The target is large ribosomal subunit protein uL22 from a Verrucomicrobiota bacterium.

Target sequence: MQVHAITKNVHMSAQKMREVVRQIQGLPALRAQAVLEVVPRKGARVVAKTLKSAIANAEDLKTHHKEYSDLDTDHLVIKEAVAQTASTQKRFTPKARGSAGPILKRSCHVKIVLSDNKNHEQELQ

Starting binder: PLEIYTYATDEDGKIYIAKYIVDEDDNLILVIAAGPVPDVTEEEVSNAEGFFRIAERYEEYFLNQ

Folding the sequences together gives this model.
């Protein structure tokens, strides 16, 4: 089972955000939270909140829905952590800002996919 | 303020969504939780822009309660 969290319109370029998210790619969610606390980048806070939201949603689902009773919220793994360029536009006056400006506001979406992957720790078949 | 949208898909393809915000004090606040949402597919939520449209539709519903 998978849980997805996407933080919308983060005021940081996708390129900068990718430096943060690749540090947690494939880690257990709880370990990734600890890693993000020591990353000295502004984006780490955003990724940590995205991750916390995904965990909180998974716990809510497990508690409130019978279909999710098998969700292993203690062993969630980051299946995917990506930053995507956001398609946000800024209004500007023509020619008063030249052909370029304001420059596109550097923003991205941060997506985290958590999986309990019941077979992740399954070394026995 | 950061807006965070979450979703999960069960074995039947039913989708559960939530929206959180982060306030100025770094508190994570649950704004909306809805599910199962009956008219949504996994393809629609796998795309970030598609997911935002679906979540915004359900946000409007809850704001009108």
């Amino acid at each position: 089972m998978q849980v997805h969290a996407i933080t919308k319109n983060v005021h940081m370029s996708a390129q900068k955000m990718r430096e943060v998210v690749r540090q947690i790619q494939g880690l257990p969610a709880l370990r990734a939270q600890a890693v993000l606390e020591v990353v000295p980048r502004k984006g780490a806070r955003v990724v940590a909140k995205t991750l916390k939201s995904a965990i909180a949603n998974a716990e809510d689902l497990k508690t409130h829905h019978k279909e999710y009773s098998d969700l292993d919220t203690d062993h969630l793994v980051i299946k995917e952590a990506v930053a995507q360029t956001a398609s946000t536009q800024k209004r500007f006056t023509p020619k008063a800002r030249g052909s370029a400006g304001p420059i596109l506001k550097r923003s991205c979406h941060v997506k985290i996919v958590l999986s309990d992957n019941k077979n992740h720790e399954q070394e026995l078949q | 303020p950061l807006e965070i949208y979450t979703y999960a898909t069960d074995e039947d393809g039913k989708i559960y969504i939530a929206k959180y915000i982060v306030d100025e004090d770094d508190n994570l606040i649950l704004v909306i939780a809805a599910g199962p949402v009956p008219d949504v597919t996994e393809e629609e939520v796998s795309n970030a822009e598609g997911f935002f449209r679906i979540a915004e539709r359900y946000e409007e519903y809850f704001l009108n309660q």

All structures and outcomes here are computed rather than measured, so every change in binding is a prediction.

The first variant is A8G, in the binder's first strand, where the alanine packs against target V3 and Y68. It underperforms the starting design in silico, and the model cannot place it reliably on the target. Glycine gives up a methyl group and makes the backbone more flexible, either of which could unsettle a strand at an interface.

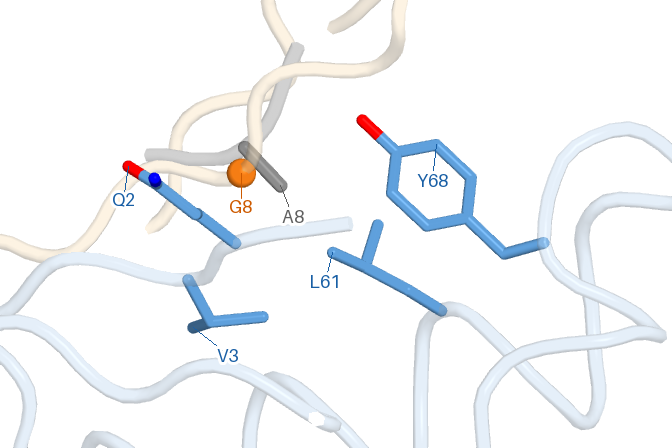
A8G near target Q2, V3, L61 and Y68, with the old side chain gray, the new one orange and target residues blue. These views use one predicted model apiece and draw its polar contacts as dashes; the discussion ignores those that don't recur across predictions.

Y5K, D10N and Y20F come together. Binder Y5 pairs its backbone with target I6 and packs on target K8. Binder D10 lies against target E67 and Y68, hydrogen-bonding to the latter through the backbone. Y20, in the binder's second strand, rests on target S53, A56 and N57 and hydrogen-bonds to the N57 backbone. The combination is predicted to be strongly deleterious, leaving the binding mode uncertain. A new positive charge near target K8 and the loss of the Y20 hydroxyl are both plausible costs, but the edits cannot be separated.

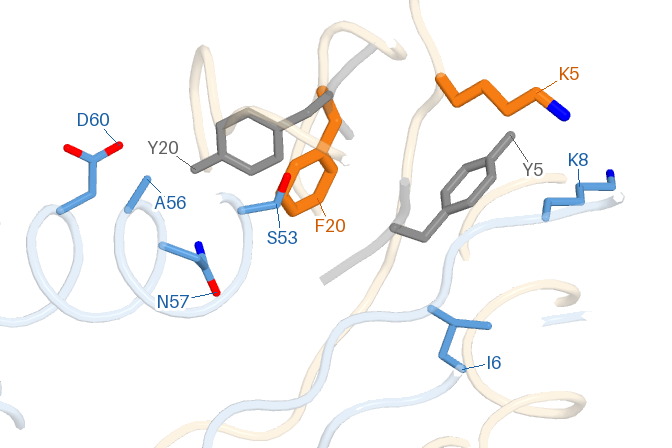
Y20F and Y5K, laid onto the earlier pose, with target I6, K8, S53, A56, N57 and D60.

F51M changes a residue in the binder's second helix that packs on target I6. This variant underperforms in silico and has no dependable placement. A flexible methionine may support the hydrophobic contact less well than the ring does.

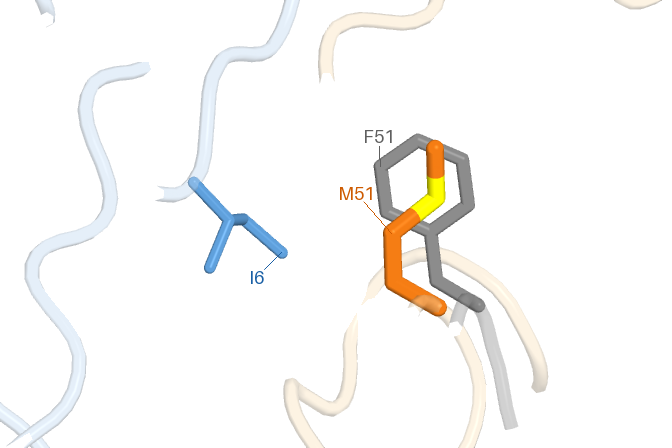
F51M beside target I6.

T9I alters a first-strand residue whose contact is a backbone hydrogen bond to target Y68. The edit is predicted to be strongly deleterious, and the model settles on no convincing complex. Isoleucine can make the same backbone bond and suits strands, so the contacts do not explain this.

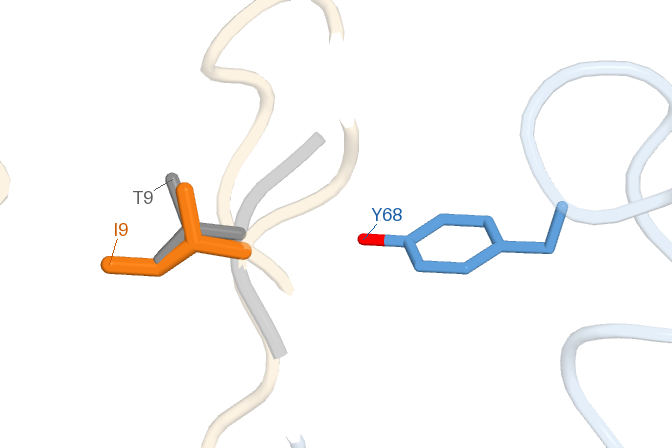
T9I, laid onto the earlier pose, with target Y68.

In the binder's first helix, S46P replaces a serine that makes a backbone hydrogen bond with target K111. The result underperforms in silico, with its position on the target in doubt. Proline lacks an amide hydrogen and restricts the backbone, which may disturb the local geometry.

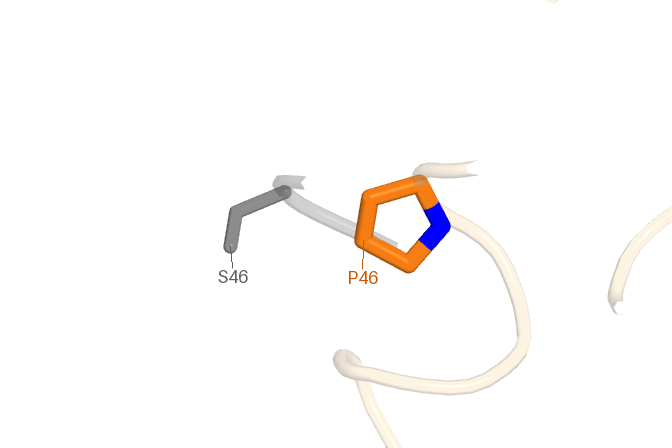
S46P, with no target residue close enough to be drawn.

V22I adds one carbon to a second-strand side chain that packs on target K49. It is predicted to be deleterious. The isoleucine still meets K49, but binder I4 loses its contact with target T50, and binder D26 loses its backbone hydrogen bond to K49. The extra bulk may nudge its neighbours away from the target helix.

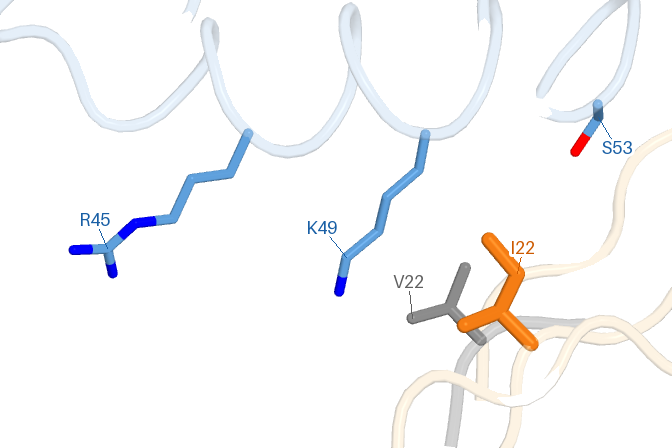
V22I with target R45, K49 and S53.

T6V swaps a hydroxyl for a methyl in the binder's first strand, where the threonine packs on target A5, S53 and N57 and hydrogen-bonds to N57. This variant outperforms the starting design in silico and becomes the running best. Valine keeps all three packing contacts without the hydrogen bond, while binder F51 eases away from target I6. The site probably values a compact, branched shape more than a polar group, which is costly to strip of water.

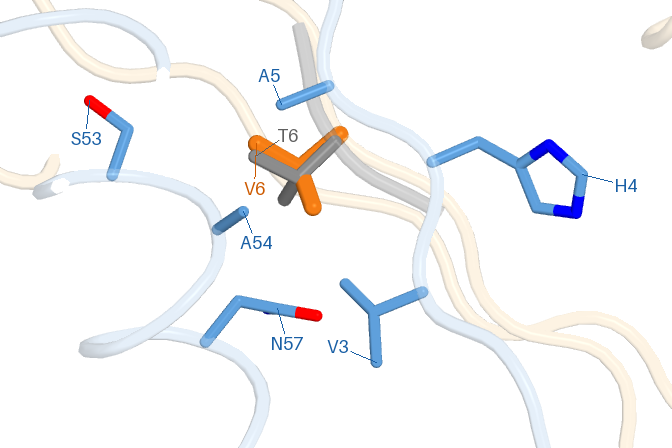
T6V among target V3, H4, A5, S53, A54 and N57.

Two positions earlier in that strand, I4W replaces an isoleucine nestled among target T7, K49, T50 and S53. It underperforms the running best in silico by a wide margin and yields no trustworthy arrangement of the two chains. Tryptophan is probably too large for this space between the target's strand and helix.

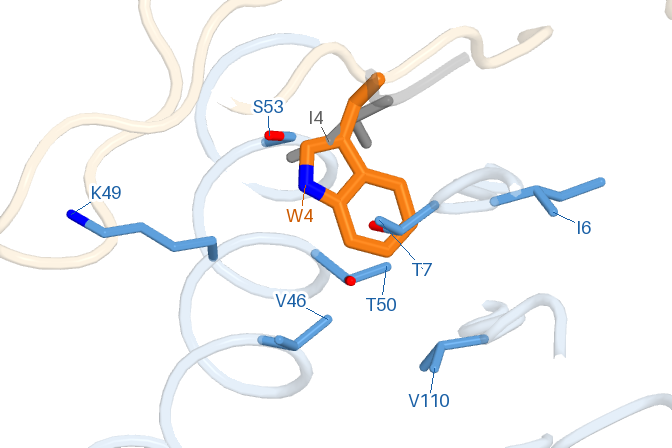
I4W, laid onto the earlier pose, with target I6, T7, V46, K49, T50, S53 and V110.

The next variant combines T9I, S46K and N47D. Binder T9 has its backbone hydrogen bond to target Y68, S46 now only grazes target K111, and the loop residue N47 has no consistent target contact. Together the edits are predicted to be beneficial, and all three join T6V in the running best. I9 just brushes Y68, K46 and D47 make no lasting contact, and binder A8 stops packing on target V3, so the interface offers no explanation. T9I alone fares badly on the starting design, which suggests that its effect depends on context or that the other edits outweigh it.

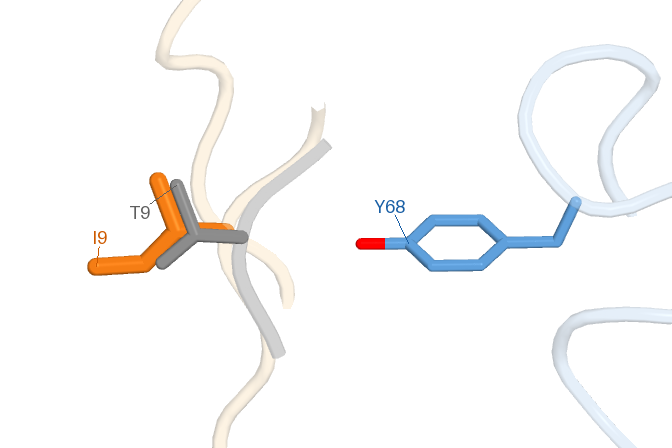
T9I beside target Y68.

F51L revisits the second-helix phenylalanine, which by now has only a glancing contact with target I6. The variant outperforms the running best in silico and takes its place. Leucine touches I6 just as lightly. It may sit better within the binder's own helix packing, but this would not be a general preference for aliphatic side chains, given the result for methionine on the starting design.

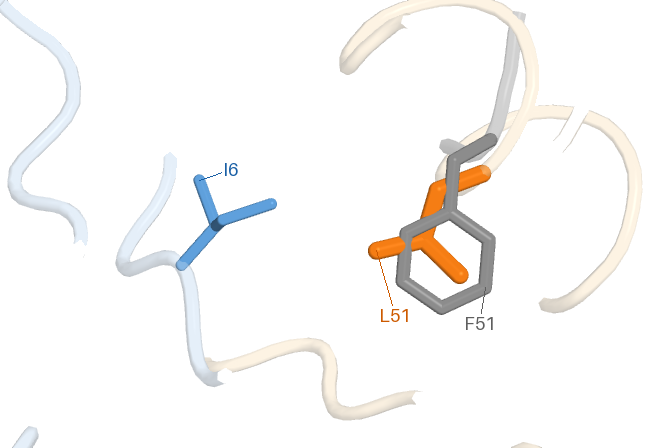
F51L beside target I6.

Y5E, A8F and Y16T are then tried together. Binder Y5 pairs with target I6 and packs on K8, binder A8 lightly touches target Q2, V3, L61 and Y68, and second-strand Y16 packs on target L61, H65 and Y68. The set is predicted to be strongly deleterious, and the binder shifts on the target. F8 reaches target M1, V3, L61, Y68 and L71, but T16 only skims L61, and E5 keeps its backbone pairing without packing on K8. Binder E3 loses its backbone bond to target K8, and binder D10 its backbone bond to target Y68. The new ring's contacts apparently do not offset these losses at both ends of the strand, though no single edit can be blamed.

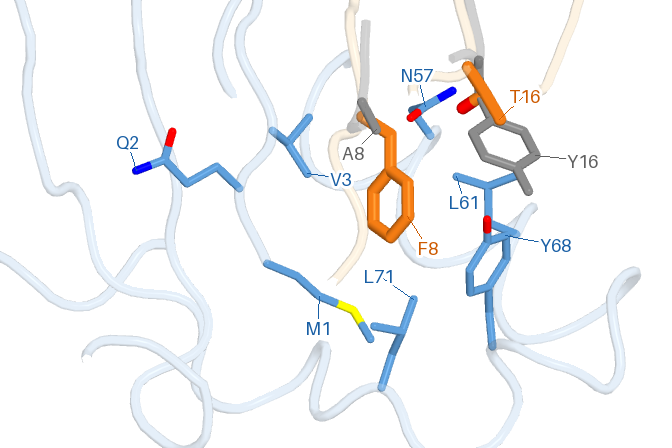
A8F and Y16T with target M1, Q2, V3, N57, L61, Y68 and L71.

F52Y adds a hydroxyl to a ring in the binder's second helix that packs on target I6, K8 and H109. In silico, it greatly underperforms the running best. The tyrosine retains only K8, and the salt bridge from binder E56 to that lysine disappears, although binder V6 regains contact with target S53. The hydroxyl probably fits poorly here and displaces the ring.

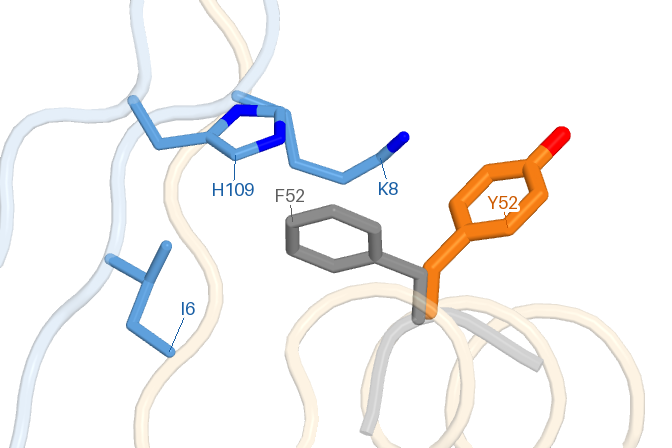
F52Y with target I6, K8 and H109.

Y5W enlarges the first-strand aromatic that pairs with target I6 and packs on K8. The edit is predicted to be strongly deleterious. The backbone pairing survives, but the K8 packing is gone. Contacts gained elsewhere, from binder V6, A8 and K46 to target S53, V3 and K111 respectively, do not compensate. This suggests that tyrosine's particular fit against the lysine matters.

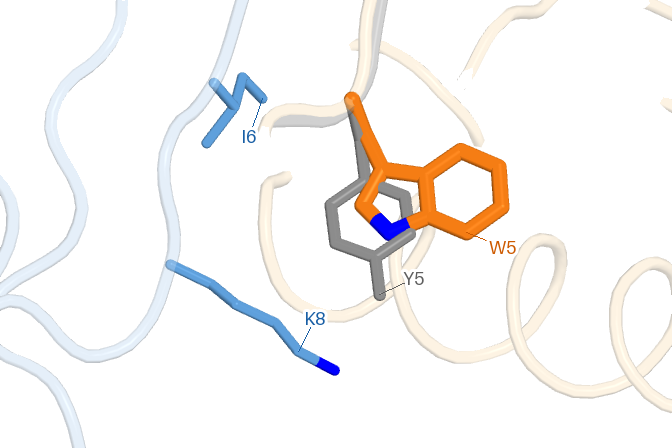
Y5W with target I6 and K8.

D10K reverses the charge of a binder residue that sits near the likewise negative target E67, packs on target Y68 and makes a backbone hydrogen bond with it. The variant underperforms heavily in silico, and its docking is unreliable. Charge pairing alone would suggest the opposite. The aspartate may help shape the end of the strand in a way that lysine cannot.

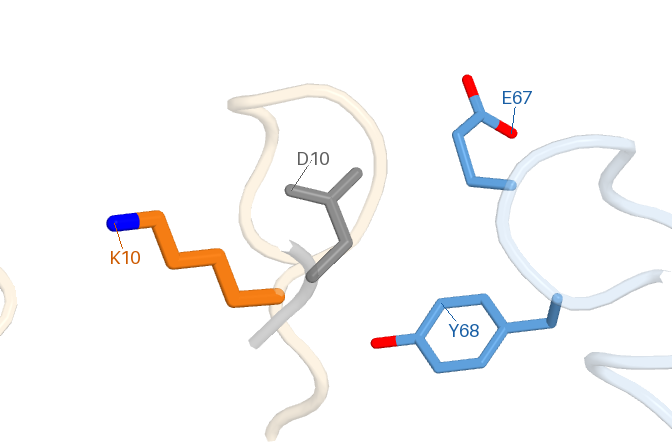
D10K, laid onto the earlier pose, with target E67 and Y68.

Another variant carries Y5R, A8I and E11S. Binder Y5 lies along target I6 and K8, binder A8 grazes target Q2, V3, L61 and Y68, and the loop residue E11 has no regular partner on the target. These edits are predicted to be strongly deleterious, with no well-defined complex. Arginine could repel target K8 and isoleucine could crowd the alanine's site, but neither is tested alone.

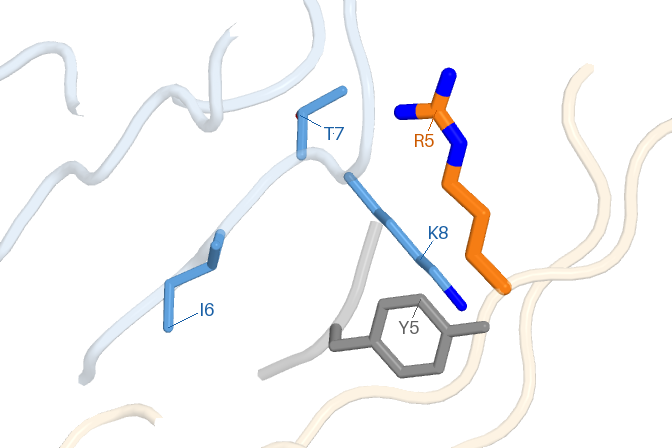
Y5R, laid onto the earlier pose, with target I6, T7 and K8.

Y7V, A8I and Y20V put branched aliphatic side chains into the binder's sheet. Binder Y7 pairs with and packs on target H4, binder A8 makes light contact around target V3 and Y68, and binder Y20 covers target S53, A56 and N57. The variant underperforms the running best in silico by far, and the model is unsure where it sits. Losing two broad aromatic surfaces is a likely cost, though the isoleucine may contribute too.

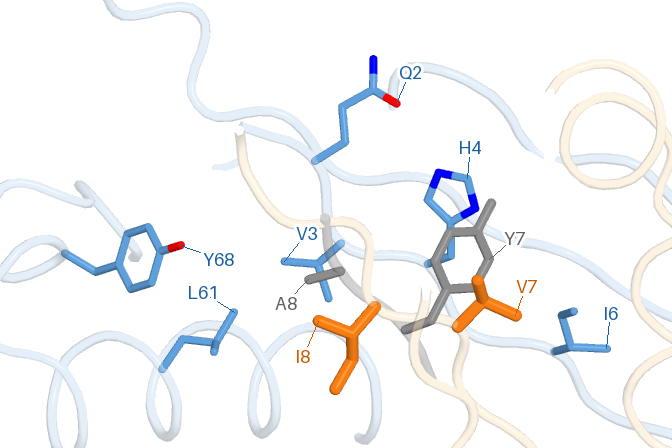
Y7V and A8I, laid onto the earlier pose, with target Q2, V3, H4, I6, L61 and Y68.

The best design overall carries T6V, T9I, S46K, N47D and F51L. It far outperforms the starting design in silico, and its interface is predicted with confidence.

Final binder: PLEIYVYAIDEDGKIYIAKYIVDEDDNLILVIAAGPVPDVTEEEVKDAEGLFRIAERYEEYFLNQ

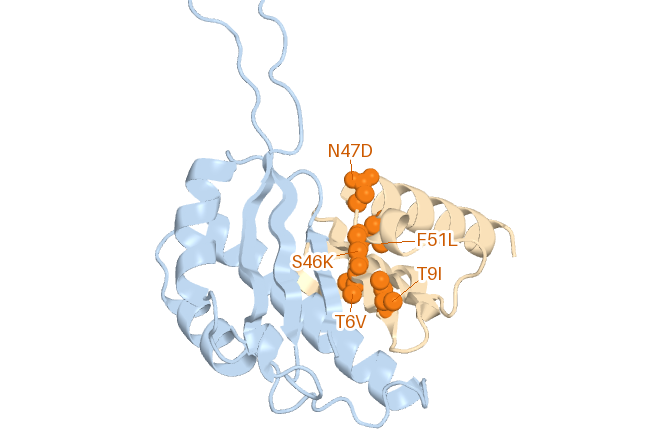
The whole final complex, with the target pale blue, the binder pale orange and side chains that differ from the start as orange spheres.

The predictions favor a binder that extends the target's sheet, with the backbones of binder E3, Y5 and Y7 pairing with target K8, I6 and H4. Along that strand they favor compact hydrophobic side chains facing the target helix, namely I4 and V6, with tyrosine at position 5 and alanine at 8. Binder V22 is preferred to isoleucine against target K49, and F52 to tyrosine against target I6, K8 and H109. Leucine is the favored residue at binder position 51, despite little direct contact.

The best model also keeps binder Y16 on target L61, H65 and Y68, and binder Y20 on target S53, A56 and N57, though neither is varied alone. Salt bridges, whose contributions are untested, join binder D26 to target R45 and K49, binder E56 to target K8, and binder K14 to target E67. The predictions argue against tryptophan at binder positions 4 or 5, glycine at 8, proline at 46, and replacing D10 with lysine merely because target E67 is nearby.